Student: The target is a cysteine-rich CPCC protein from Bacillales, or possibly one domain of it: MICCGTNELRVEADIGADPIWCNSCLMNLNLEDIAISKSLKQEMMDWVQQYGGWIDWKNEGQWVPNGLELERLHNEHGERLTEKVKQELGPKYKVVFSKSAYGWTP

The starting design is an 88-residue minibinder: GKKLVVELNYGDSSIKVEMEVDEKVNSEEAQRELEEDIAESLMDLMERNDGDVTTLQVIAVVRPVFKKHGLNVKAHKMKVHLENVAIQ

Backbone model:
Amino acid sequence: MICCGTNELRVEADIGADPIWCNSCLMNLNLEDIAISKSLKQEMMDWVQQYGGWIDWKNEGQWVPNGLELERLHNEHGERLTEKVKQELGPKYKVVFSKSAYGWTP
Amino acid sequence: GKKLVVELNYGDSSIKVEMEVDEKVNSEEAQRELEEDIAESLMDLMERNDGDVTTLQVIAVVRPVFKKHGLNVKAHKMKVHLENVAIQ
Repeated sequence: MICCGTNELRVEADIGADPIWCNSCLMNLNLEDIAISKSLKQEMMDWVQQYGGWIDWKNEGQWVPNGLELERLHNEHGERLTEKVKQELGPKYKVVFSKSAYGWTP
Repeated sequence: GKKLVVELNYGDSSIKVEMEVDEKVNSEEAQRELEEDIAESLMDLMERNDGDVTTLQVIAVVRPVFKKHGLNVKAHKMKVHLENVAIQ
């Protein structure tokens, strides 16, 4: 299931990527292969779809109004989802949350 | 790493995607196959949207193509240039 012979997972958002990665080699994994509930998978996919929403894509290099707060809330939400993943997978897995920086994120 | 460039025209619109790729793309055939898949995904995106796309949409369709080819690319490594003469 996990590459590199480890059970260490990373929860991290990026555009167009399932939000689950091998924490050893950073390979992007398939969320459908992770043994967590359908509802948690859906929450994680909804979460990653909001990634980057603090950037003004029609004027790249600029934030939307209140962009720093939006990014902070997204990261806080990601931390809560990471705890849910830990709870569902149990103690044989190590699951960490990682903030993903996109471009000029302060 | 190598620099990959894919350019596409659709009507009065054009897309240019540039990025550094991992050393794992180590043959001309592998690079050509990747470039063709990227171009196909971009053409489909442009057709569905009549040429009116954003950088977010472009990255969202290209990123999975890299994953299909075994490449682990982060979105911020992609440089997308969009040129649209007119939105009709």

Where on the target does it sit?

Tutor: Mostly on loops. The binder's second helix lies against target Ile15, Gly16 and Trp57, and the loop after it reaches target Glu12, Asp14, Trp21 and Leu26 through Asn28. All structures and binding effects here are computed, not measured.

Student: Start with the binder mutations Ile59Val, Arg63His, Asn72Gln and Ala75Asn: gain, loss, or wash?

Tutor: A large predicted loss, so the start remains our reference, the design to beat. There, binder Ile59 and Ala75 touch target Ile15, binder Arg63 meets target Gly16, and binder Asn72 hydrogen-bonds to the target backbone. The variant cannot be placed reliably, leaving the cause unclear.

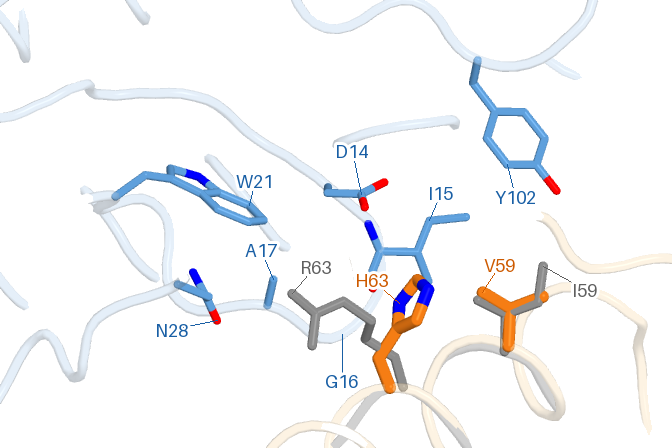
Arg63His and Ile59Val, overlaid on the reference pose, with old side chains gray, new ones orange, and target residues including Ile15 and Gly16 blue. Dashes in these pictures mark polar contacts in a single prediction; the text goes by what most predictions agree on, which may be fewer bonds.

Student: Claim: the Ala60Ser, Ala75Ile variant and the reference bind about equally. True or false?

Tutor: False; predicted binding is far worse. In the reference, binder Ala60 grazes target Ile15 and Gly16, while the backbone of binder Ala75 hydrogen-bonds to target Asp14. A branched isoleucine may not fit so close in, though no dependable pose confirms that.

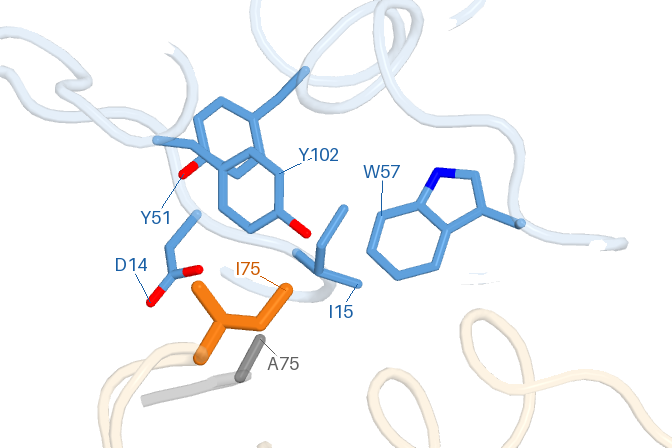
Ala75Ile beside target Asp14, Ile15 and Tyr102.

Student: Do Thr55Ala, Ala60Thr, Ala75Ser and Val85Ala improve affinity?

Tutor: No, predicted affinity drops sharply. On helix 2, binder Thr55 rests against target Trp57 and hydrogen-bonds to target Glu60; alanine does neither. New hydrogen bonds, from binder Ser75 to target Asp14 and binder Arg63 to the target backbone, apparently cannot compensate. Binder Thr60 makes only glancing contact, and position 85 has no lasting partner.

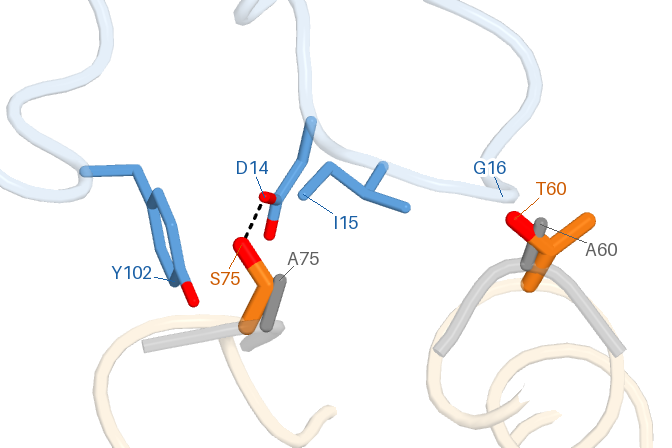
Ala75Ser and Ala60Thr near target Asp14, Ile15 and Gly16.

Student: Do Thr55Arg and Arg63Thr compromise binding relative to the reference?

Tutor: Yes, modelled binding is weaker. Yet binder Arg55 forms a salt bridge with target Glu60, and binder Thr63 hydrogen-bonds to the backbone of target Ile15. Elsewhere, binder Asn72 loses its bond to the backbone of target Asn28, so the local gains may come at the expense of the overall fit.

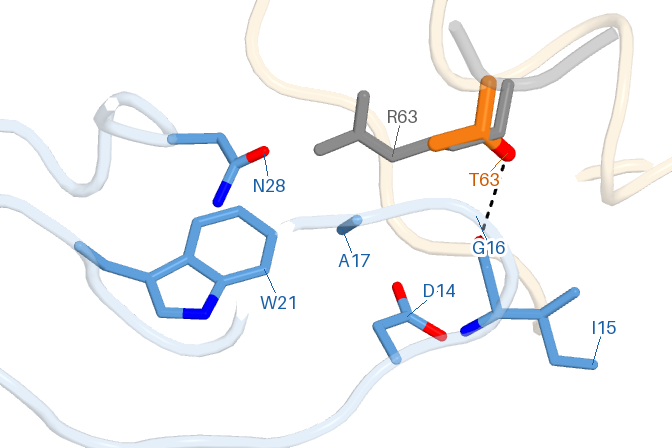
Arg63Thr with target Ile15, Gly16 and Asn28.

Student: With Arg48Asp, Leu56Tyr, Val61Thr and Arg63Val, does the binder hold on as well as before?

Tutor: Yes, and it is predicted to hold better, so this becomes the reference. On helix 2, Tyr56 keeps leucine's contacts with target Ile15 and Trp57, perhaps covering them better with its ring. Binder Val63 meets target Gly16 as arginine does, with less flexibility to lose. Binder positions 48 and 61 make no stable contact, but no mutation can be credited alone.

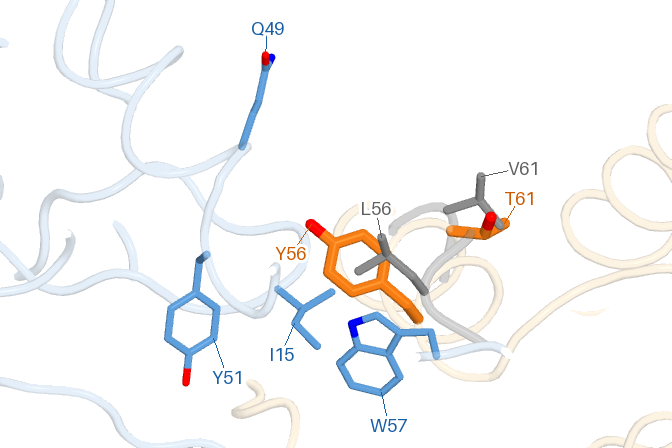
Leu56Tyr and Val61Thr with target Ile15, Tyr51 and Trp57.

Student: A quick check on Ile59Thr with Lys74His: gain, loss, or wash?

Tutor: A predicted loss. Lys74, in the binder's loop, forms salt bridges with target Glu12 and Asp14. Histidine, shorter and mostly neutral, keeps only the contact with target Trp21. Binder Thr59 still touches target Ile15 but offers less nonpolar surface. Either could contribute.

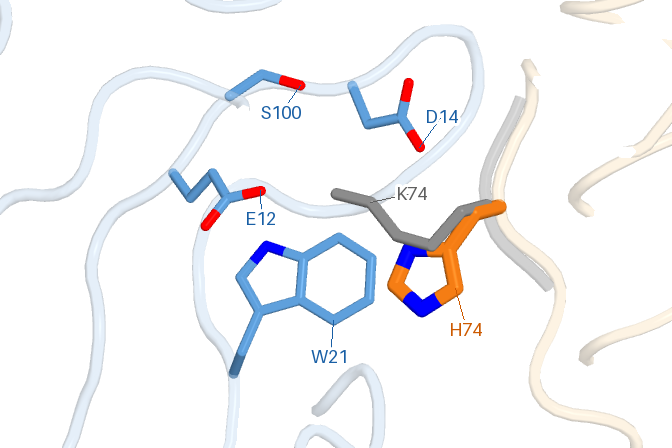
Lys74His among target Glu12, Asp14 and Trp21.

Student: True or false: the Ala60Phe, Ala75Leu variant binds about as well as the reference.

Tutor: False; computed binding is much worse, and no convincing complex emerges. Both binder alanines lie near target Ile15, so the larger side chains plausibly crowd that loop.

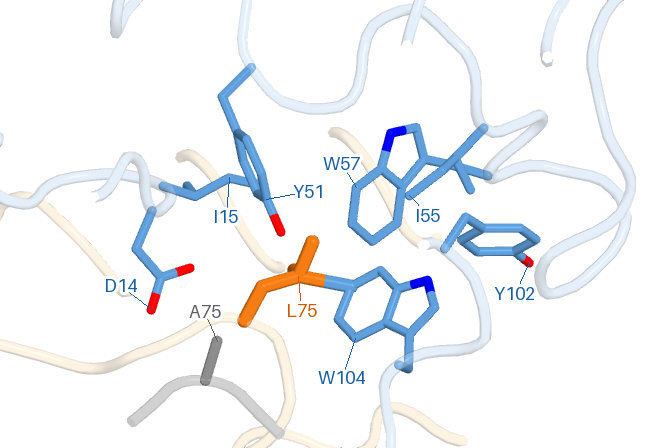
Ala75Leu near target Asp14, Ile15 and Tyr102.

Student: Tell me whether Tyr56His, Pro64Ile, Asn72Arg and Lys74Ser improve affinity.

Tutor: No, expected affinity falls steeply, and the binder's placement is uncertain. Serine cannot reproduce the salt bridges of binder Lys74, and histidine offers target Ile15 and Trp57 a smaller, more polar ring. Replacing binder Asn72 may disturb bonds to the target backbone, while replacing Pro64 could reshape helix 2.

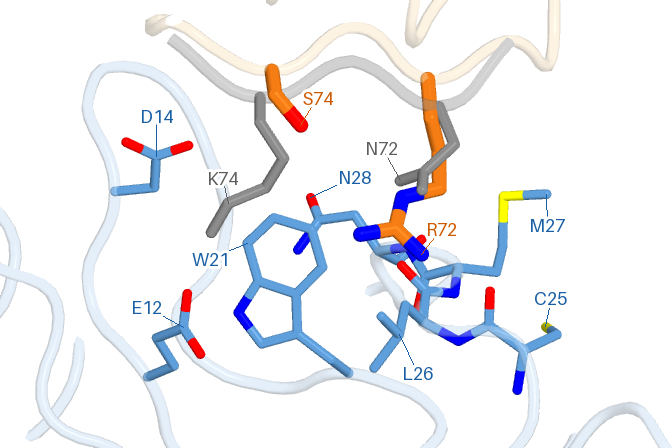
Asn72Arg and Lys74Ser, overlaid on the reference pose, with target Glu12, Asp14, Trp21 and Met27.

Student: Does the Asn9Arg, Asn72Ser variant still hold onto the target as well?

Tutor: Yes, and better by prediction, making it the new reference. Binder Ser72 keeps the contact with target Met27 and the bond to the backbone of target Asn28, but drops the one to target Leu26. A smaller polar residue may sit more comfortably here. Position 9, in the binder's first strand, has no persistent contact, though an indirect contribution is possible.

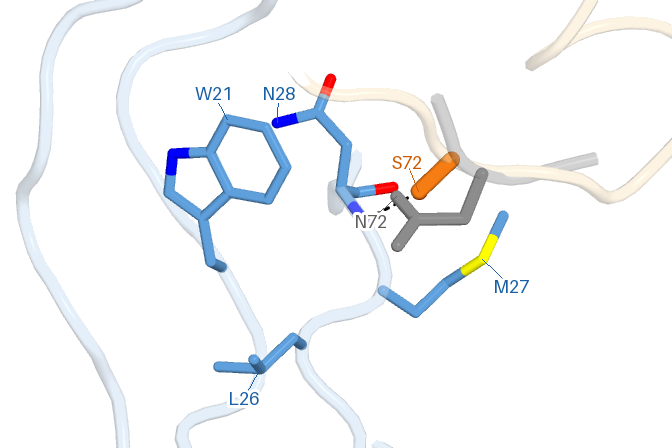
Asn72Ser beside target Leu26, Met27 and Asn28.

Student: Thr55Gln, Tyr56Trp, Val73His and His76Met: gain, loss, or wash?

Tutor: A large computed loss. Binder Gln55 lacks threonine's hydrogen bond to target Glu60, and binder Thr54 loses touch with target Trp57. Binder Trp56 retains tyrosine's partners, but its bulk may shift the helix. In the binder's loop, His73 remains marginal and Met76 picks up target Tyr102.

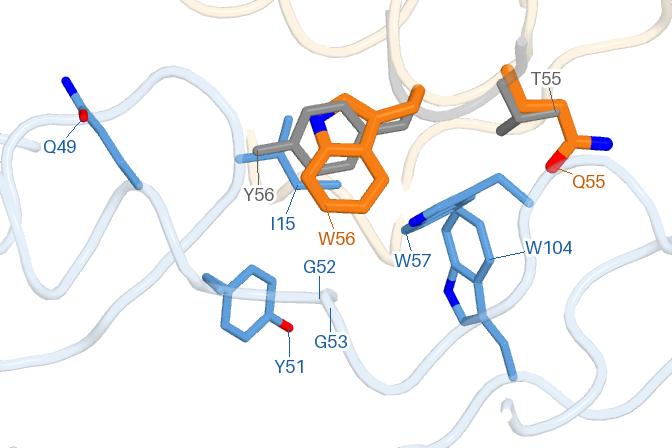
Tyr56Trp and Thr55Gln with target Ile15, Tyr51 and Trp57.

Student: Claim: Ile38Val, His76Lys, His81Ile and Val85Pro leave binding about equal. True or false?

Tutor: True, predicted binding is about equal, and the reference stays. Binder Lys76 gains a contact with target Trp104 without evident benefit. The other positions, in helix 1, strand 3 and a loop, do not consistently engage the target before or after.

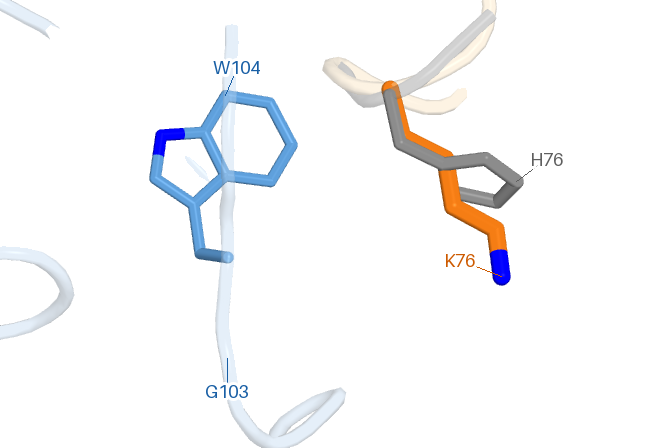
His76Lys next to target Gly103 and Trp104.

Student: Is affinity improved by Val63Ala, Pro64Glu, Ser72Gln and His76Gln?

Tutor: No, modelled affinity drops a long way. Binder Ala63 no longer reaches target Ala17, binder Gln72 loses the bond to target Asn28, and binder Thr55 separates from target Glu60. Binder Glu64, like proline, only skims target Gly16. The glutamines add contacts with target Trp21 and Tyr102, seemingly a poor trade for hydrogen bonds.

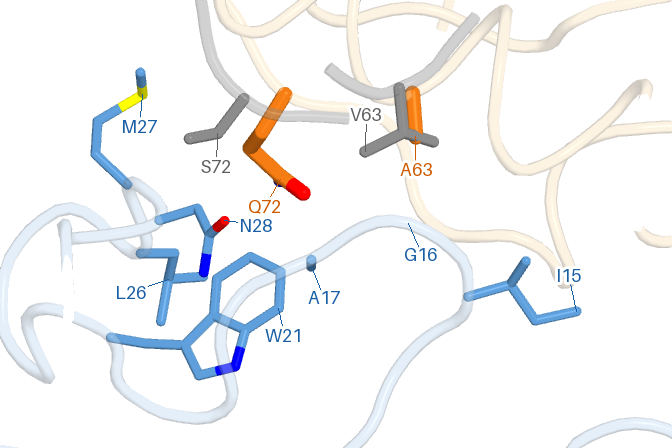
Ser72Gln and Val63Ala with target Gly16, Ala17, Met27 and Asn28.

Student: Do Ser72Asn and Ala75Gln compromise binding?

Tutor: Yes, severely, according to the prediction. Binder Gln75 still touches target Asp14 but loses both the backbone hydrogen bond to it and the packing against target Ile15, as though its length pushes the loop away. Binder Asn72 bonds to the target backbone at Leu26 instead of Asn28, which may also matter.

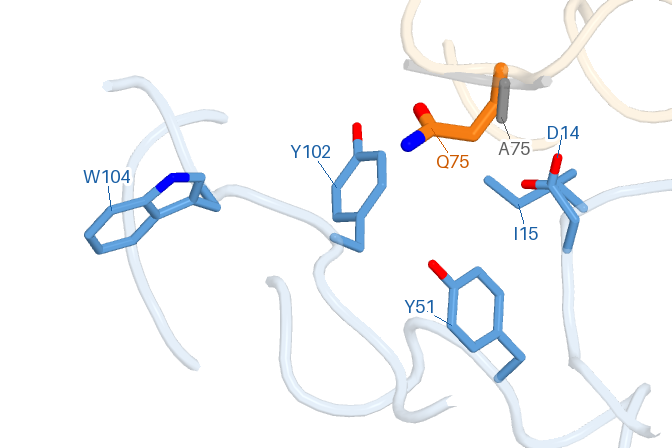
Ala75Gln near target Asp14, Ile15 and Trp104.

Student: With Thr55Ser and Ala75Ser, does the binder hold on as well as before?

Tutor: Yes, about as well in the prediction, so the reference is unchanged. Binder Ser55 preserves the hydroxyl that bonds to target Glu60 and still touches target Trp57. Binder Ser75 keeps alanine's contacts and adds hydrogen bonds to target Asp14 and Trp104. This suggests Ala75Ser is not the main problem in the earlier variant containing it.

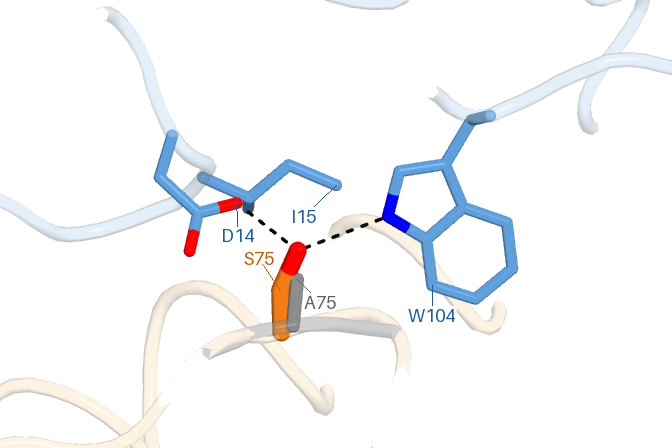
Ala75Ser with target Asp14, Ile15 and Trp104.

Student: What about Asp52His, Tyr56Leu, Ala60Val and Gly70Ser: gain, loss, or wash?

Tutor: A heavy predicted loss, with no trustworthy pose. The binder gives up Asp52, a loop residue that pairs with target Lys58, and its aromatic ring against target Ile15 and Trp57. It also adds bulk at positions 60 and 70, the latter close to target Met27. These effects cannot be separated.

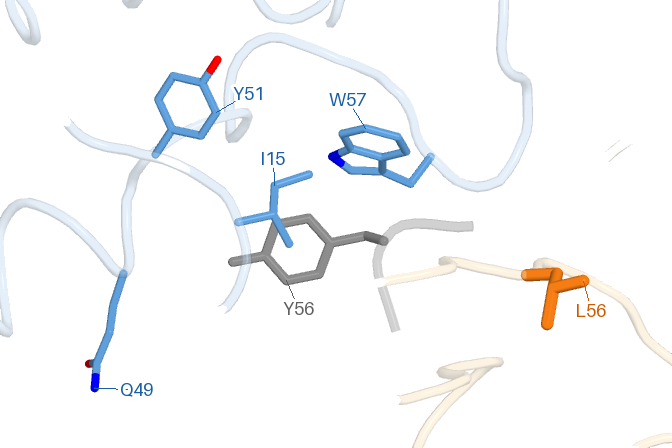
Tyr56Leu, overlaid on the reference pose, with target Ile15 and Trp57.

Student: True or false: the Ile59Asp, Lys67Leu, Leu71Phe, Ser72Ala variant roughly matches the reference.

Tutor: False; it is expected to bind far worse, and its position is unresolved. In the reference, Lys67 on helix 2 forms a salt bridge with target Asp18 and hydrogen bonds with target Asn28, Asn30 and the Leu29 backbone. Leucine can supply none of these. Binder Asp59 would also put charge against nonpolar target Ile15, while binder Ala72 lacks a hydroxyl and Phe71 adds bulk near target Met27.

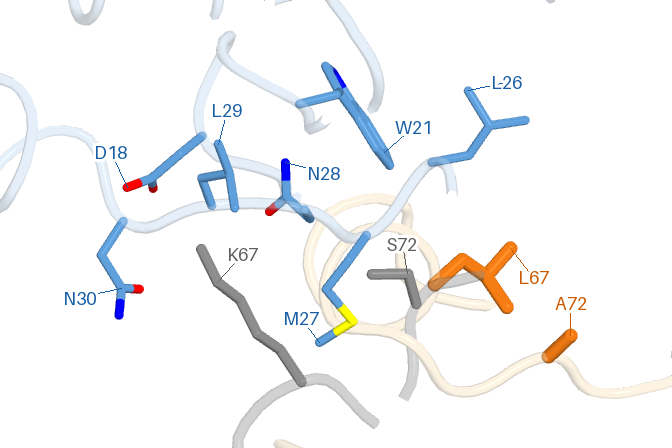
Lys67Leu and Ser72Ala, overlaid on the reference pose, with target Asp18, Met27, Asn28 and Asn30.

Student: Do Glu36Arg, Thr55Ala, Ala60Thr and Val80Ile raise affinity?

Tutor: No, predicted affinity drops. Binder Ala55 touches target Trp57 but cannot make threonine's bond to target Glu60. Binder Thr60 only brushes the target, and positions 36 and 80 have no regular contact. Both variants pairing Thr55Ala with Ala60Thr fall behind, which casts suspicion on the pair without distinguishing them.

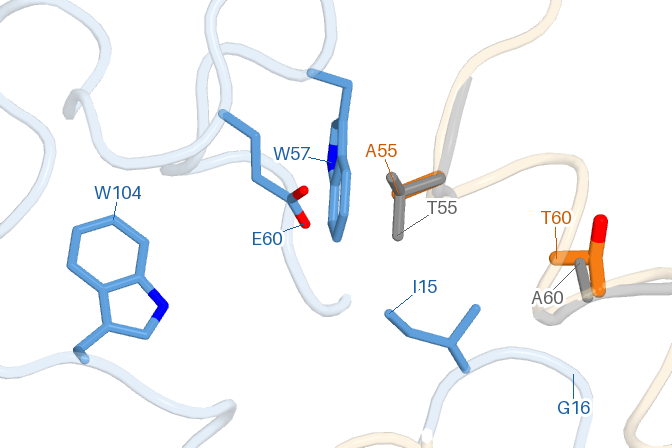
Thr55Ala and Ala60Thr with target Ile15, Gly16, Trp57 and Glu60.

Student: Which design is best overall?

Tutor: The one carrying Asn9Arg, Arg48Asp, Leu56Tyr, Val61Thr, Arg63Val and Asn72Ser. It has a confidently modelled interface and is predicted to bind far better than the start: GKKLVVELRYGDSSIKVEMEVDEKVNSEEAQRELEEDIAESLMDLMEDNDGDVTTYQVIATVVPVFKKHGLSVKAHKMKVHLENVAIQ

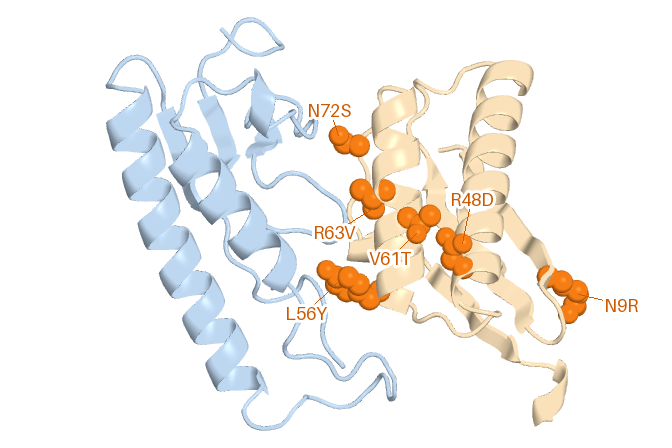
The final complex, with the target pale blue, the binder pale orange, and side chains that differ from the start as orange spheres.

Student: What does this target want from a binder?

Tutor: The predictions favor nonpolar cover for target Ile15, Gly16, Ala17 and Trp57, supplied by binder Tyr56, Ile59 and Val63. Around that, they favor complementary charges: binder Lys67 for target Asp18 and the nearby asparagines, binder Lys74 for target Glu12 and Asp14, and binder Asp52 for target Lys58. Small hydroxyl side chains suit binder position 55, facing target Glu60, and position 72, facing the backbone of target Asn28.

They also favor keeping the binder compact beside target Asp14 through Gly16, with alanine at 60 and alanine or serine at 75. They disfavor bulk at those positions, removing the lysines, and trading established hydrogen bonds for peripheral contacts. Because every variant combines mutations, each of these preferences remains an inference.